# Minibinder design against a DUF309 domain-containing protein

The target was a bacterial DUF309 domain-containing protein.

Target sequence: MRLLLVNEKENISRLFHAGLGHYHSKNFFDAHEVWEELWSEYYLADRKFIQGLIQLSVSFVHLENGNVKGAKSLLKKCREKFESFSGIQRGINMKVLLESIEQVHTAYEAEDFPNDFDWDLVPVLE

Starting binder sequence: MTPAERFAERAAEVLEELKENGASEDELAYALYLLNQEVKETMEGEDFREAKRLLRDIFWFFFT

Predicted starting complex, target first:
């Protein structure tokens, strides 16, 4: 029993950090794939937080695919999920994350969007 | 239909019925998580792999 829980914690950590690696490389489709595996395979007390990370990544996948409505919809959904959290979640500063998402939202609502979207606005997950 | 296809069809029907009955996105997500656990408990081999793939398609449809 205890050994199984230790292996589960190690697998959760491995998948979470693999997703961060993909996300930081701007491989958003791969980030969502790995975090969806984490989401589907394990009990997570913070399931809503992981789902928020998936939706944030998928917002950028939609943008890359030219799906402007999908990009906007998923950004709104992930923001709603992250608003349930505060402080540091899995090593991520939630205040900084939400501020970064607001900057993305402002860019998504700009008159020239999606033209010349500044990919440096992608929130840094730290 | 394969066992995975029958399961996925039922899973999609369960989620759609929950949605029609006013389930929140959180409730739909938890239901899909439980459906994933059912695959893990009841399937193996190629049926397991196929069912997991089909549930990923369902995730995409309902949540992205």

All structures and effects described here were computed rather than measured, and real binding may differ.

## 1. A29→N

Predicted affinity fell sharply with A29→N. In the starting design, this alanine on the binder's second helix lay against the target's W39. With asparagine there, the binder could no longer be placed reliably on the target. A larger, polar side chain may have been hard to fit beside the tryptophan ring without leaving its amide short of hydrogen-bond partners. The starting design remained the parent.

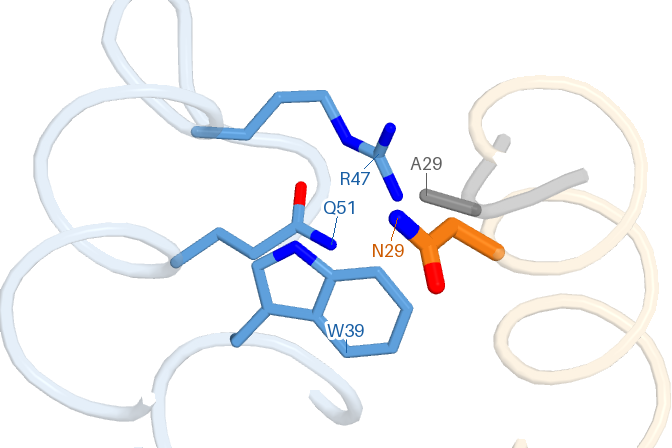
A29→N near the target's W39, R47 and Q51, with the old side chain in gray, the new one in orange and target residues in blue. Here and below, any dashes link polar atoms that lie close in one sampled model; the text follows the consensus of the predictions, so the two can differ.

## 2. T64→D

The swap T64→D was computed to be strongly unfavorable. The binder's last residue, just past its third helix, had rested on the target's V58, and the aspartate candidate gave no dependable complex. Threonine offers a methyl group to a hydrophobic neighbor, whereas aspartate brings a charge that is costly to remove from water. That mismatch probably explained the loss, and the swap was dropped.

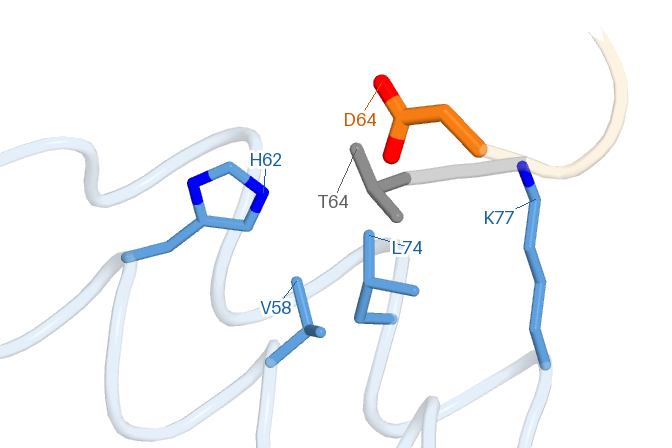
T64→D with the target's V58, H62, L74 and K77.

## 3. L32→I/Y33→K

With L32→I/Y33→K, predicted affinity dropped steeply. Both positions lay on the second helix. The parent's L32 touched the target's W39, while its Y33 nestled against the target's Y42, Y43 and R47 and hydrogen-bonded to the Y43 backbone.

The candidate's binding mode was uncertain. Lysine lacks tyrosine's flat ring and would bring positive charge near the target's R47, while isoleucine branches closer to the backbone than leucine and may have fitted less well. Either swap could have been responsible, and neither was kept.

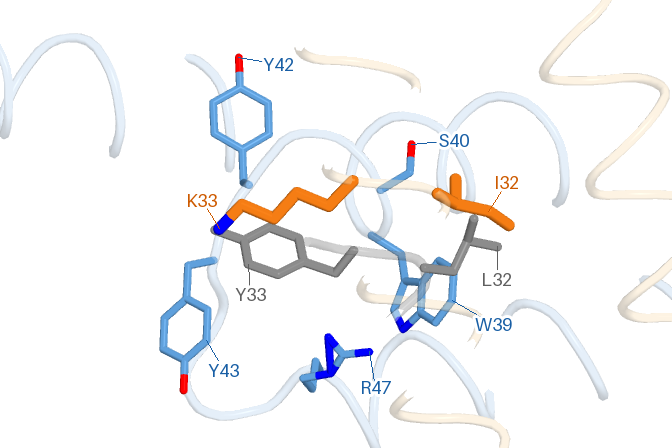
L32→I/Y33→K beside the target's W39, S40, Y42, Y43 and R47.

## 4. R56→L

R56→L was computed to be highly unfavorable. The arginine, on the binder's third helix, had lain along the target's E36, in an acidic stretch that also includes E33 and E37. No trustworthy arrangement of the chains emerged with leucine. A long, positively charged side chain likely suited this surface much better than a shorter hydrocarbon one, and the parent kept its arginine.

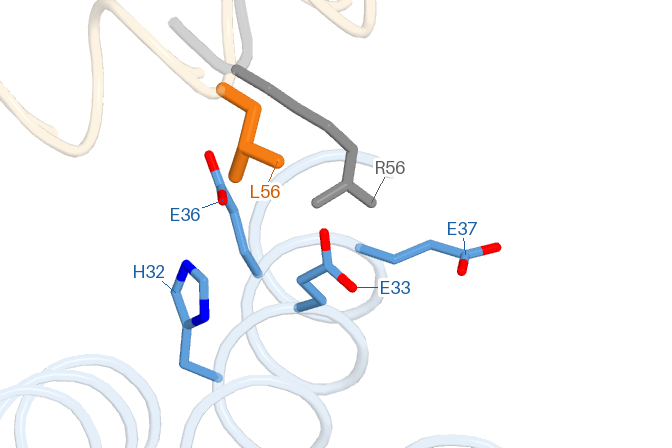
R56→L with the target's H32, E33, E36 and E37.

## 5. N36→F

Predicted affinity rose with N36→F. The asparagine, on the second helix, had touched only the target's S40. Phenylalanine preserved that contact and also reached the target's W39. Its broad, nonpolar ring plausibly covered more of the tryptophan, extending the hydrophobic patch that the binder's L32 and F59 already formed there. This candidate became the parent.

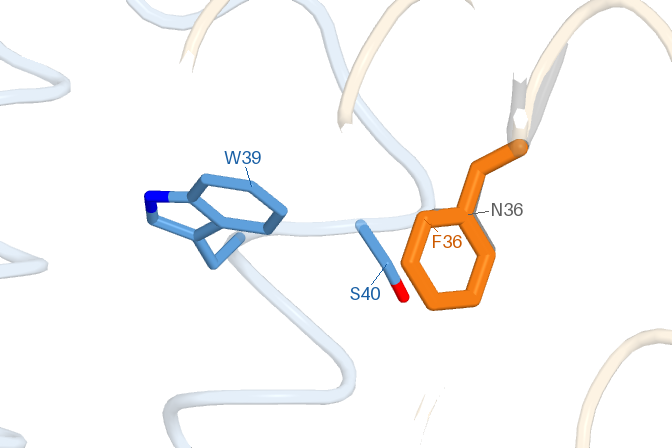
N36→F next to the target's W39 and S40.

## 6. F59→R

A large fall in predicted affinity followed F59→R. From the third helix, the binder's F59 had fitted against the target's E36, W39 and I54, whereas the arginine candidate had no well-defined position on the target. Although the nearby glutamate might seem to invite a positive charge, the tryptophan and isoleucine probably made this a site for a nonpolar ring. F59 was retained.

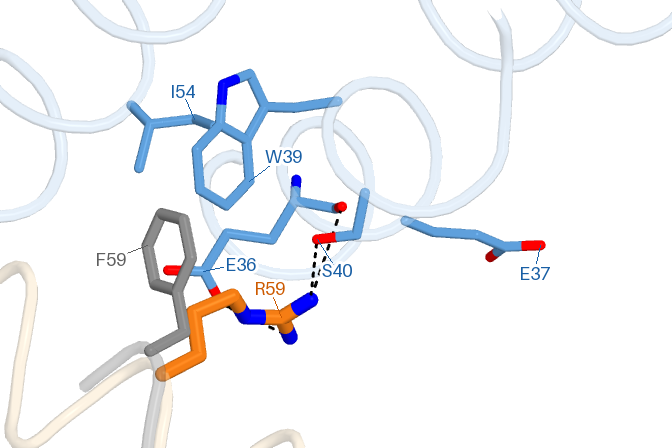
F59→R among the target's E36, E37, W39, S40 and I54.

## 7. L15→I/E17→S

Predicted affinity was essentially unchanged by L15→I/E17→S. Both residues belonged to the binder's first helix, and neither made a lasting contact with the target before or after the swaps. Their distance from the interface presumably explained why the pair mattered so little. The parent stayed as it was.

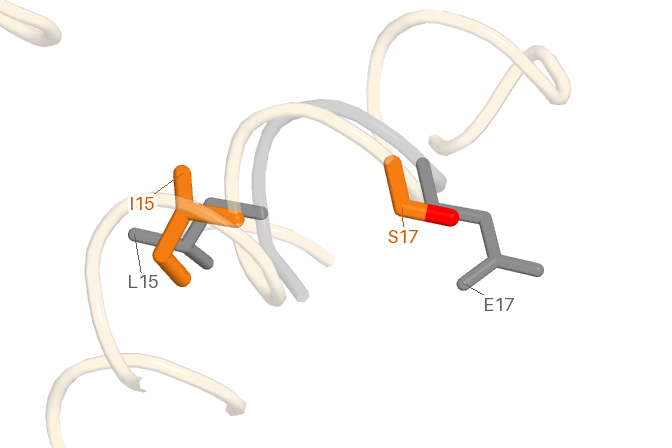
L15→I/E17→S on the binder, with no target residue near enough to be drawn.

## 8. E25→K

The charge reversal E25→K was computed to be very unfavorable. In the starting design, this glutamate near the beginning of the second helix had formed a salt bridge with the target's K81 and a hydrogen bond to its Q55. With lysine, no reliable complex was predicted. The target's K77 also lay nearby, so the swap likely turned attraction to a basic patch into repulsion. It was not carried forward.

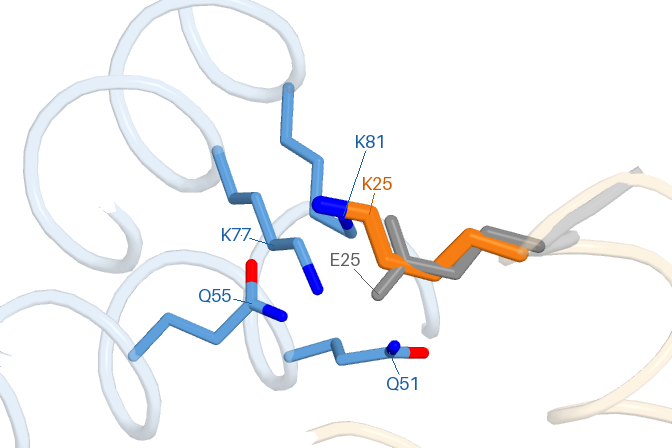
E25→K, with the variant superimposed on the parent's pose, beside the target's Q51, Q55, K77 and K81.

## 9. F36→L

F36→L sent predicted affinity far below the parent's. Leucine still touched the target's S40 but no longer reached W39. Elsewhere, the binder's A29 settled against W39, while its R56 lost a salt bridge that the parent had made with the target's E33.

Hydrophobic character alone was evidently not enough at this position. The reach and flat face of the phenylalanine ring seemed to matter, and F36 stayed.

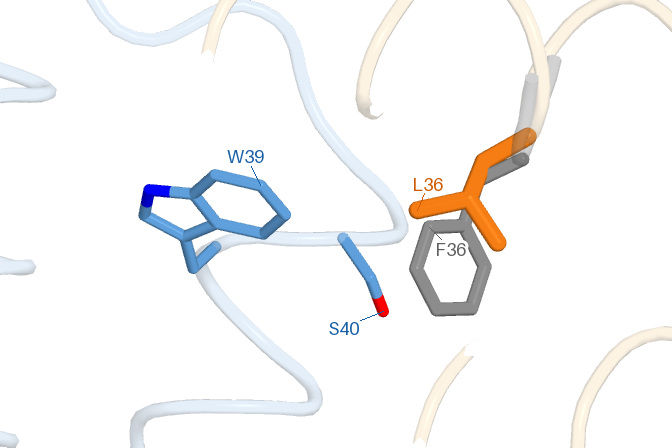
F36→L with the target's W39 and S40.

## 10. K52→Y

The candidate carrying K52→Y had lower predicted affinity than the parent. The lysine, on the third helix, had formed a salt bridge with the target's E41. Tyrosine instead lay against E41 and hydrogen-bonded to both it and the target's S40, and the binder's A29 gained contact with W39.

These new interactions apparently did not make up for the lost charge pairing, a reminder that a busier interface need not be a better one. The parent kept K52.

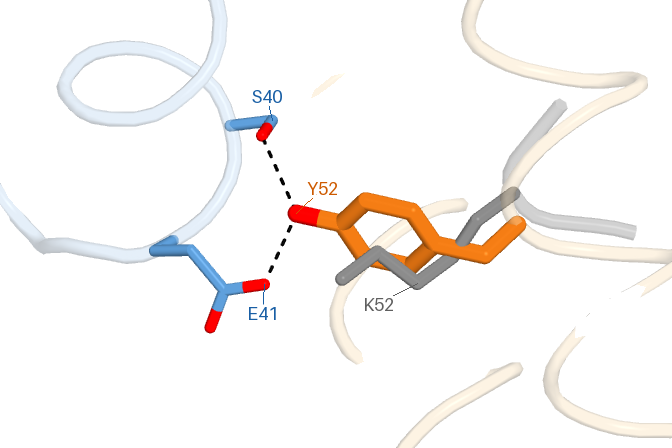
K52→Y facing the target's S40 and E41.

## 11. E25→W/A29→M

Together, E25→W/A29→M were computed to be severely unfavorable. In the parent, the binder's E25 engaged the target's Q55 and K81, while its A29 only grazed W39 and Q51. The candidate could not be positioned with any certainty.

Tryptophan removed the negative charge, and methionine added bulk where there may have been little room. Both readings agreed with the earlier single swaps at these positions, but this candidate could not separate them. Both swaps were discarded.

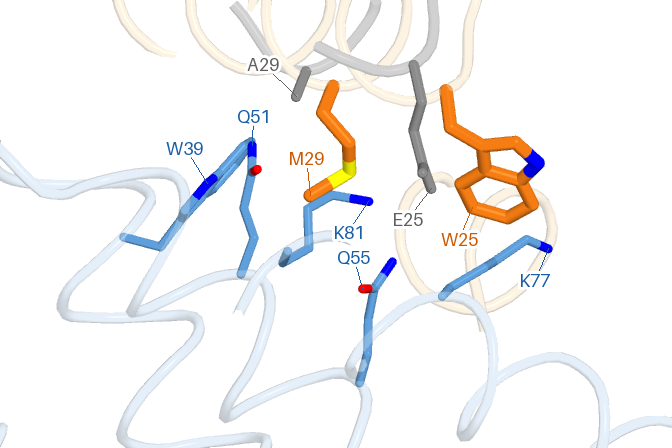
E25→W/A29→M near the target's W39, Q51, Q55, K77 and K81.

## 12. Y30→D/Q37→K

The pair Y30→D/Q37→K was computed to be favorable. Both positions were on the second helix. Residue 30 had no persistent target contact as either tyrosine or aspartate, and K37 made none in place of the hydrogen bond from Q37 to the backbone of the target's S40.

Elsewhere, the binder's T64 gained a backbone hydrogen bond with the target's H62. The binder's E25 lost its hydrogen bond to Q55, and its K40 lost both salt bridging and backbone hydrogen bonding with the target's E41. These contacts did not readily explain the improvement, and neither swap could be credited alone. Both were carried into the new parent.

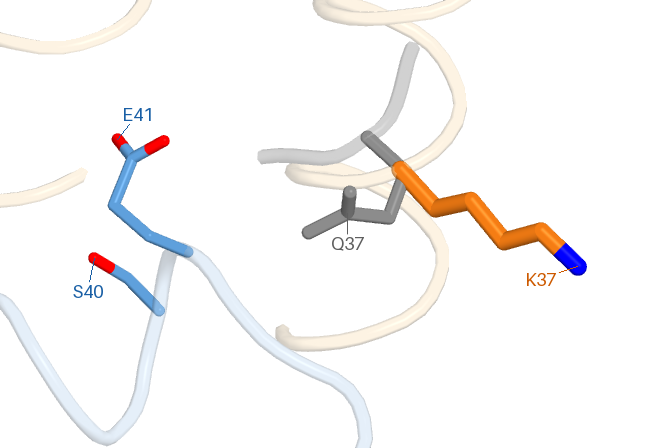
Q37→K with the target's S40 and E41.

## 13. F36→N

Restoring the original residue with F36→N lowered predicted affinity greatly. Asparagine touched the target's S40 but left W39 behind. The binder's Y33 also lost its hydrogen bond to the backbone of the target's Y43, and its R56 lost the salt bridge and backbone hydrogen bond with the target's E33.

As with leucine, losing the ring coincided with losses farther along the interface. This suggested that F36 helped seat the binder as a whole, and it was kept.

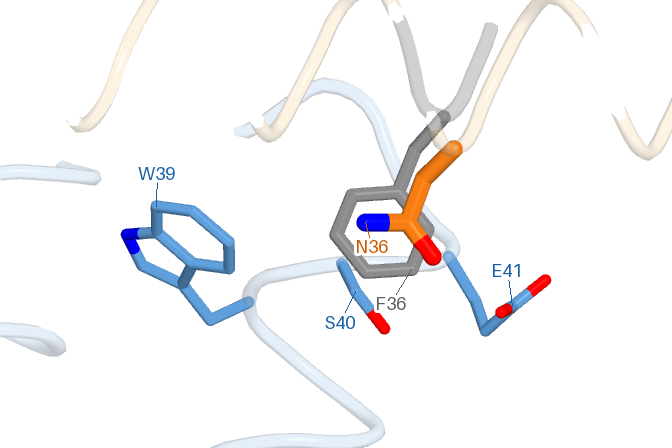
F36→N beside the target's W39, S40 and E41.

## 14. R56→N/F59→T

Predicted affinity plunged with R56→N/F59→T. In the parent, the binder's R56 formed salt bridges with the target's E33 and E36, hydrogen-bonded to the E33 backbone and lay along E36 and E37. Its F59 sat against E36, W39 and I54.

No convincing complex remained after the swaps. Short, neutral side chains could presumably supply neither the charge pairing nor the nonpolar coverage, though the share due to each swap was unknown. The parent was unchanged.

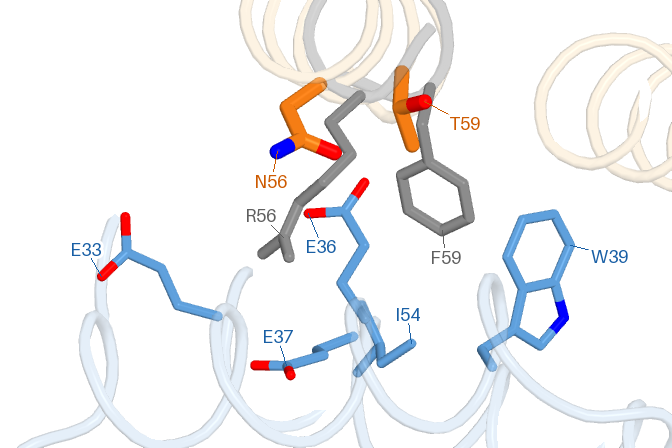
R56→N/F59→T with the target's E33, E36, E37, W39 and I54.

## 15. E25→Q/L32→K

E25→Q/L32→K was computed to be markedly unfavorable. The parent's E25 was by then salt-bridged to the target's K77 and K81, and its L32 still leaned on W39. The candidate's placement on the target was unresolved.

Glutamine keeps the shape of glutamate but not its charge, and lysine put a charge into a hydrophobic contact. Either could have caused the fall, so this was not a clean test of charge at position 25. Neither swap was adopted.

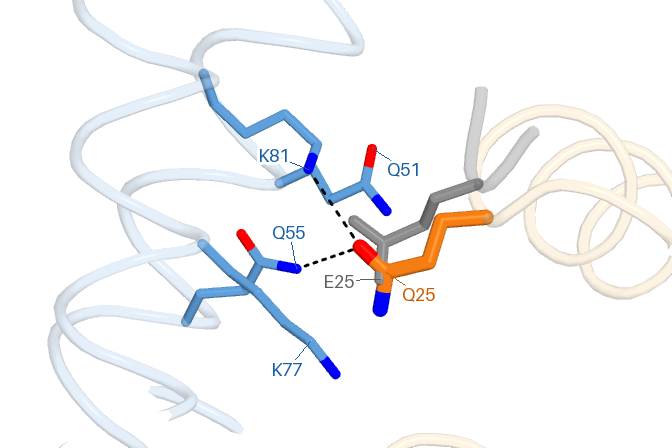
E25→Q near the target's Q51, Q55, K77 and K81.

## 16. T64→L

T64→L raised predicted affinity. The binder's terminal threonine had touched the target's V58 and formed a backbone hydrogen bond with H62. Leucine maintained both and extended to the target's I54 and Q55. The larger nonpolar side chain probably filled this partly hydrophobic site more completely, consistent with the poor result for aspartate. This candidate became the parent.

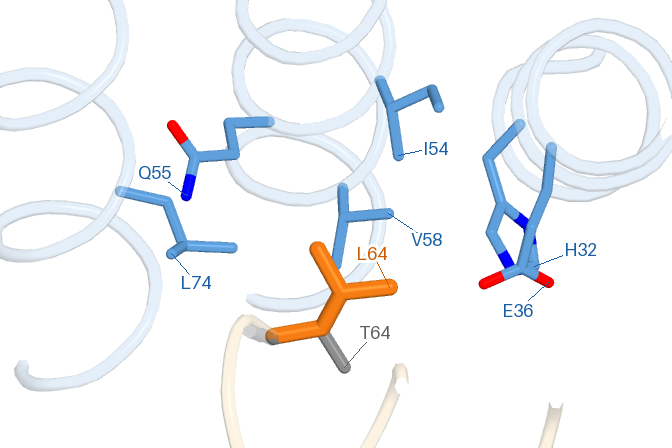
T64→L among the target's H32, E36, I54, Q55, V58 and L74.

## 17. L64→S

With L64→S, predicted affinity fell. Serine only brushed the target's V58, H62 and L74, giving up leucine's close fit against I54, Q55 and V58 as well as the backbone hydrogen bond with H62. A small, polar side chain seemed unable to hold the binder's tail in place, and L64 was retained.

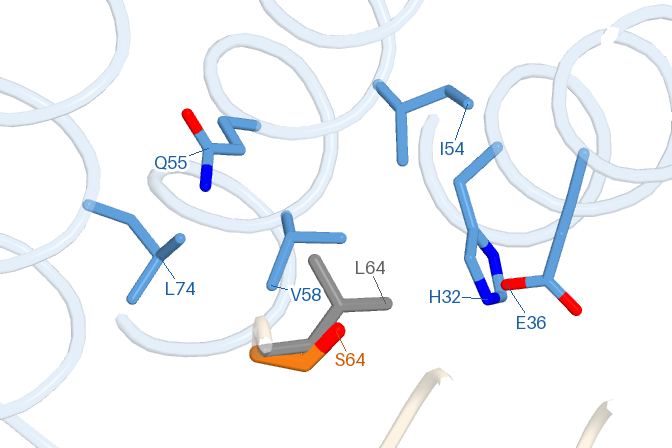
L64→S with the target's H32, E36, I54, Q55, V58 and L74.

## The best design and what the target favored

The best design was candidate 16, which carried Y30→D/N36→F/Q37→K/T64→L. Its predicted affinity was far higher than the starting design's, and its interface was modelled with confidence.

Final binder sequence: MTPAERFAERAAEVLEELKENGASEDELADALYLLFKEVKETMEGEDFREAKRLLRDIFWFFFL

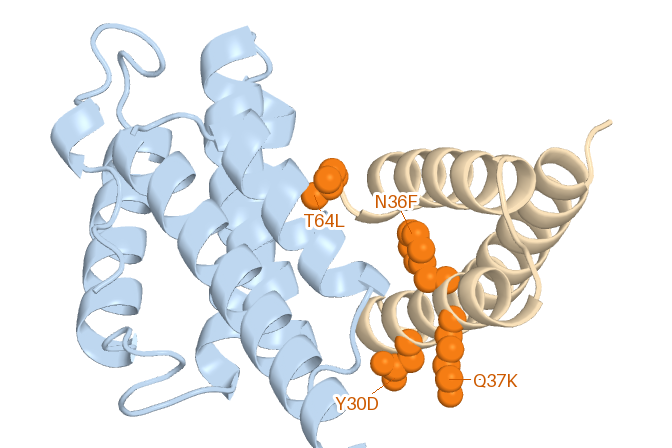
The whole final complex, with the target in pale blue, the binder in pale orange and side chains that differ from the start as orange spheres.

The predictions favored a hydrophobic center built around the target's W39, covered by the binder's L32, Y33, F36 and F59. Phenylalanine clearly outperformed leucine and asparagine at position 36, and position 59 preferred its ring to arginine. Support for L32 and Y33 was less direct, since they were changed only in paired swaps. Toward the target's I54 and V58, a sizable nonpolar residue such as leucine suited binder position 64. The binder's W60, never varied, lay against the target's H32, V58 and H62.

Around that center, the predictions favored complementary charges: an acid at binder position 25 for the target's K77 and K81, lysine at 52 for E41, and arginine at 56 for E33 and E36. The binder's D26 paired with the target's K48 but went untested. The changes to avoid were removing or reversing the tested charges, enlarging the binder's A29, and putting charged or small polar side chains into the hydrophobic contacts.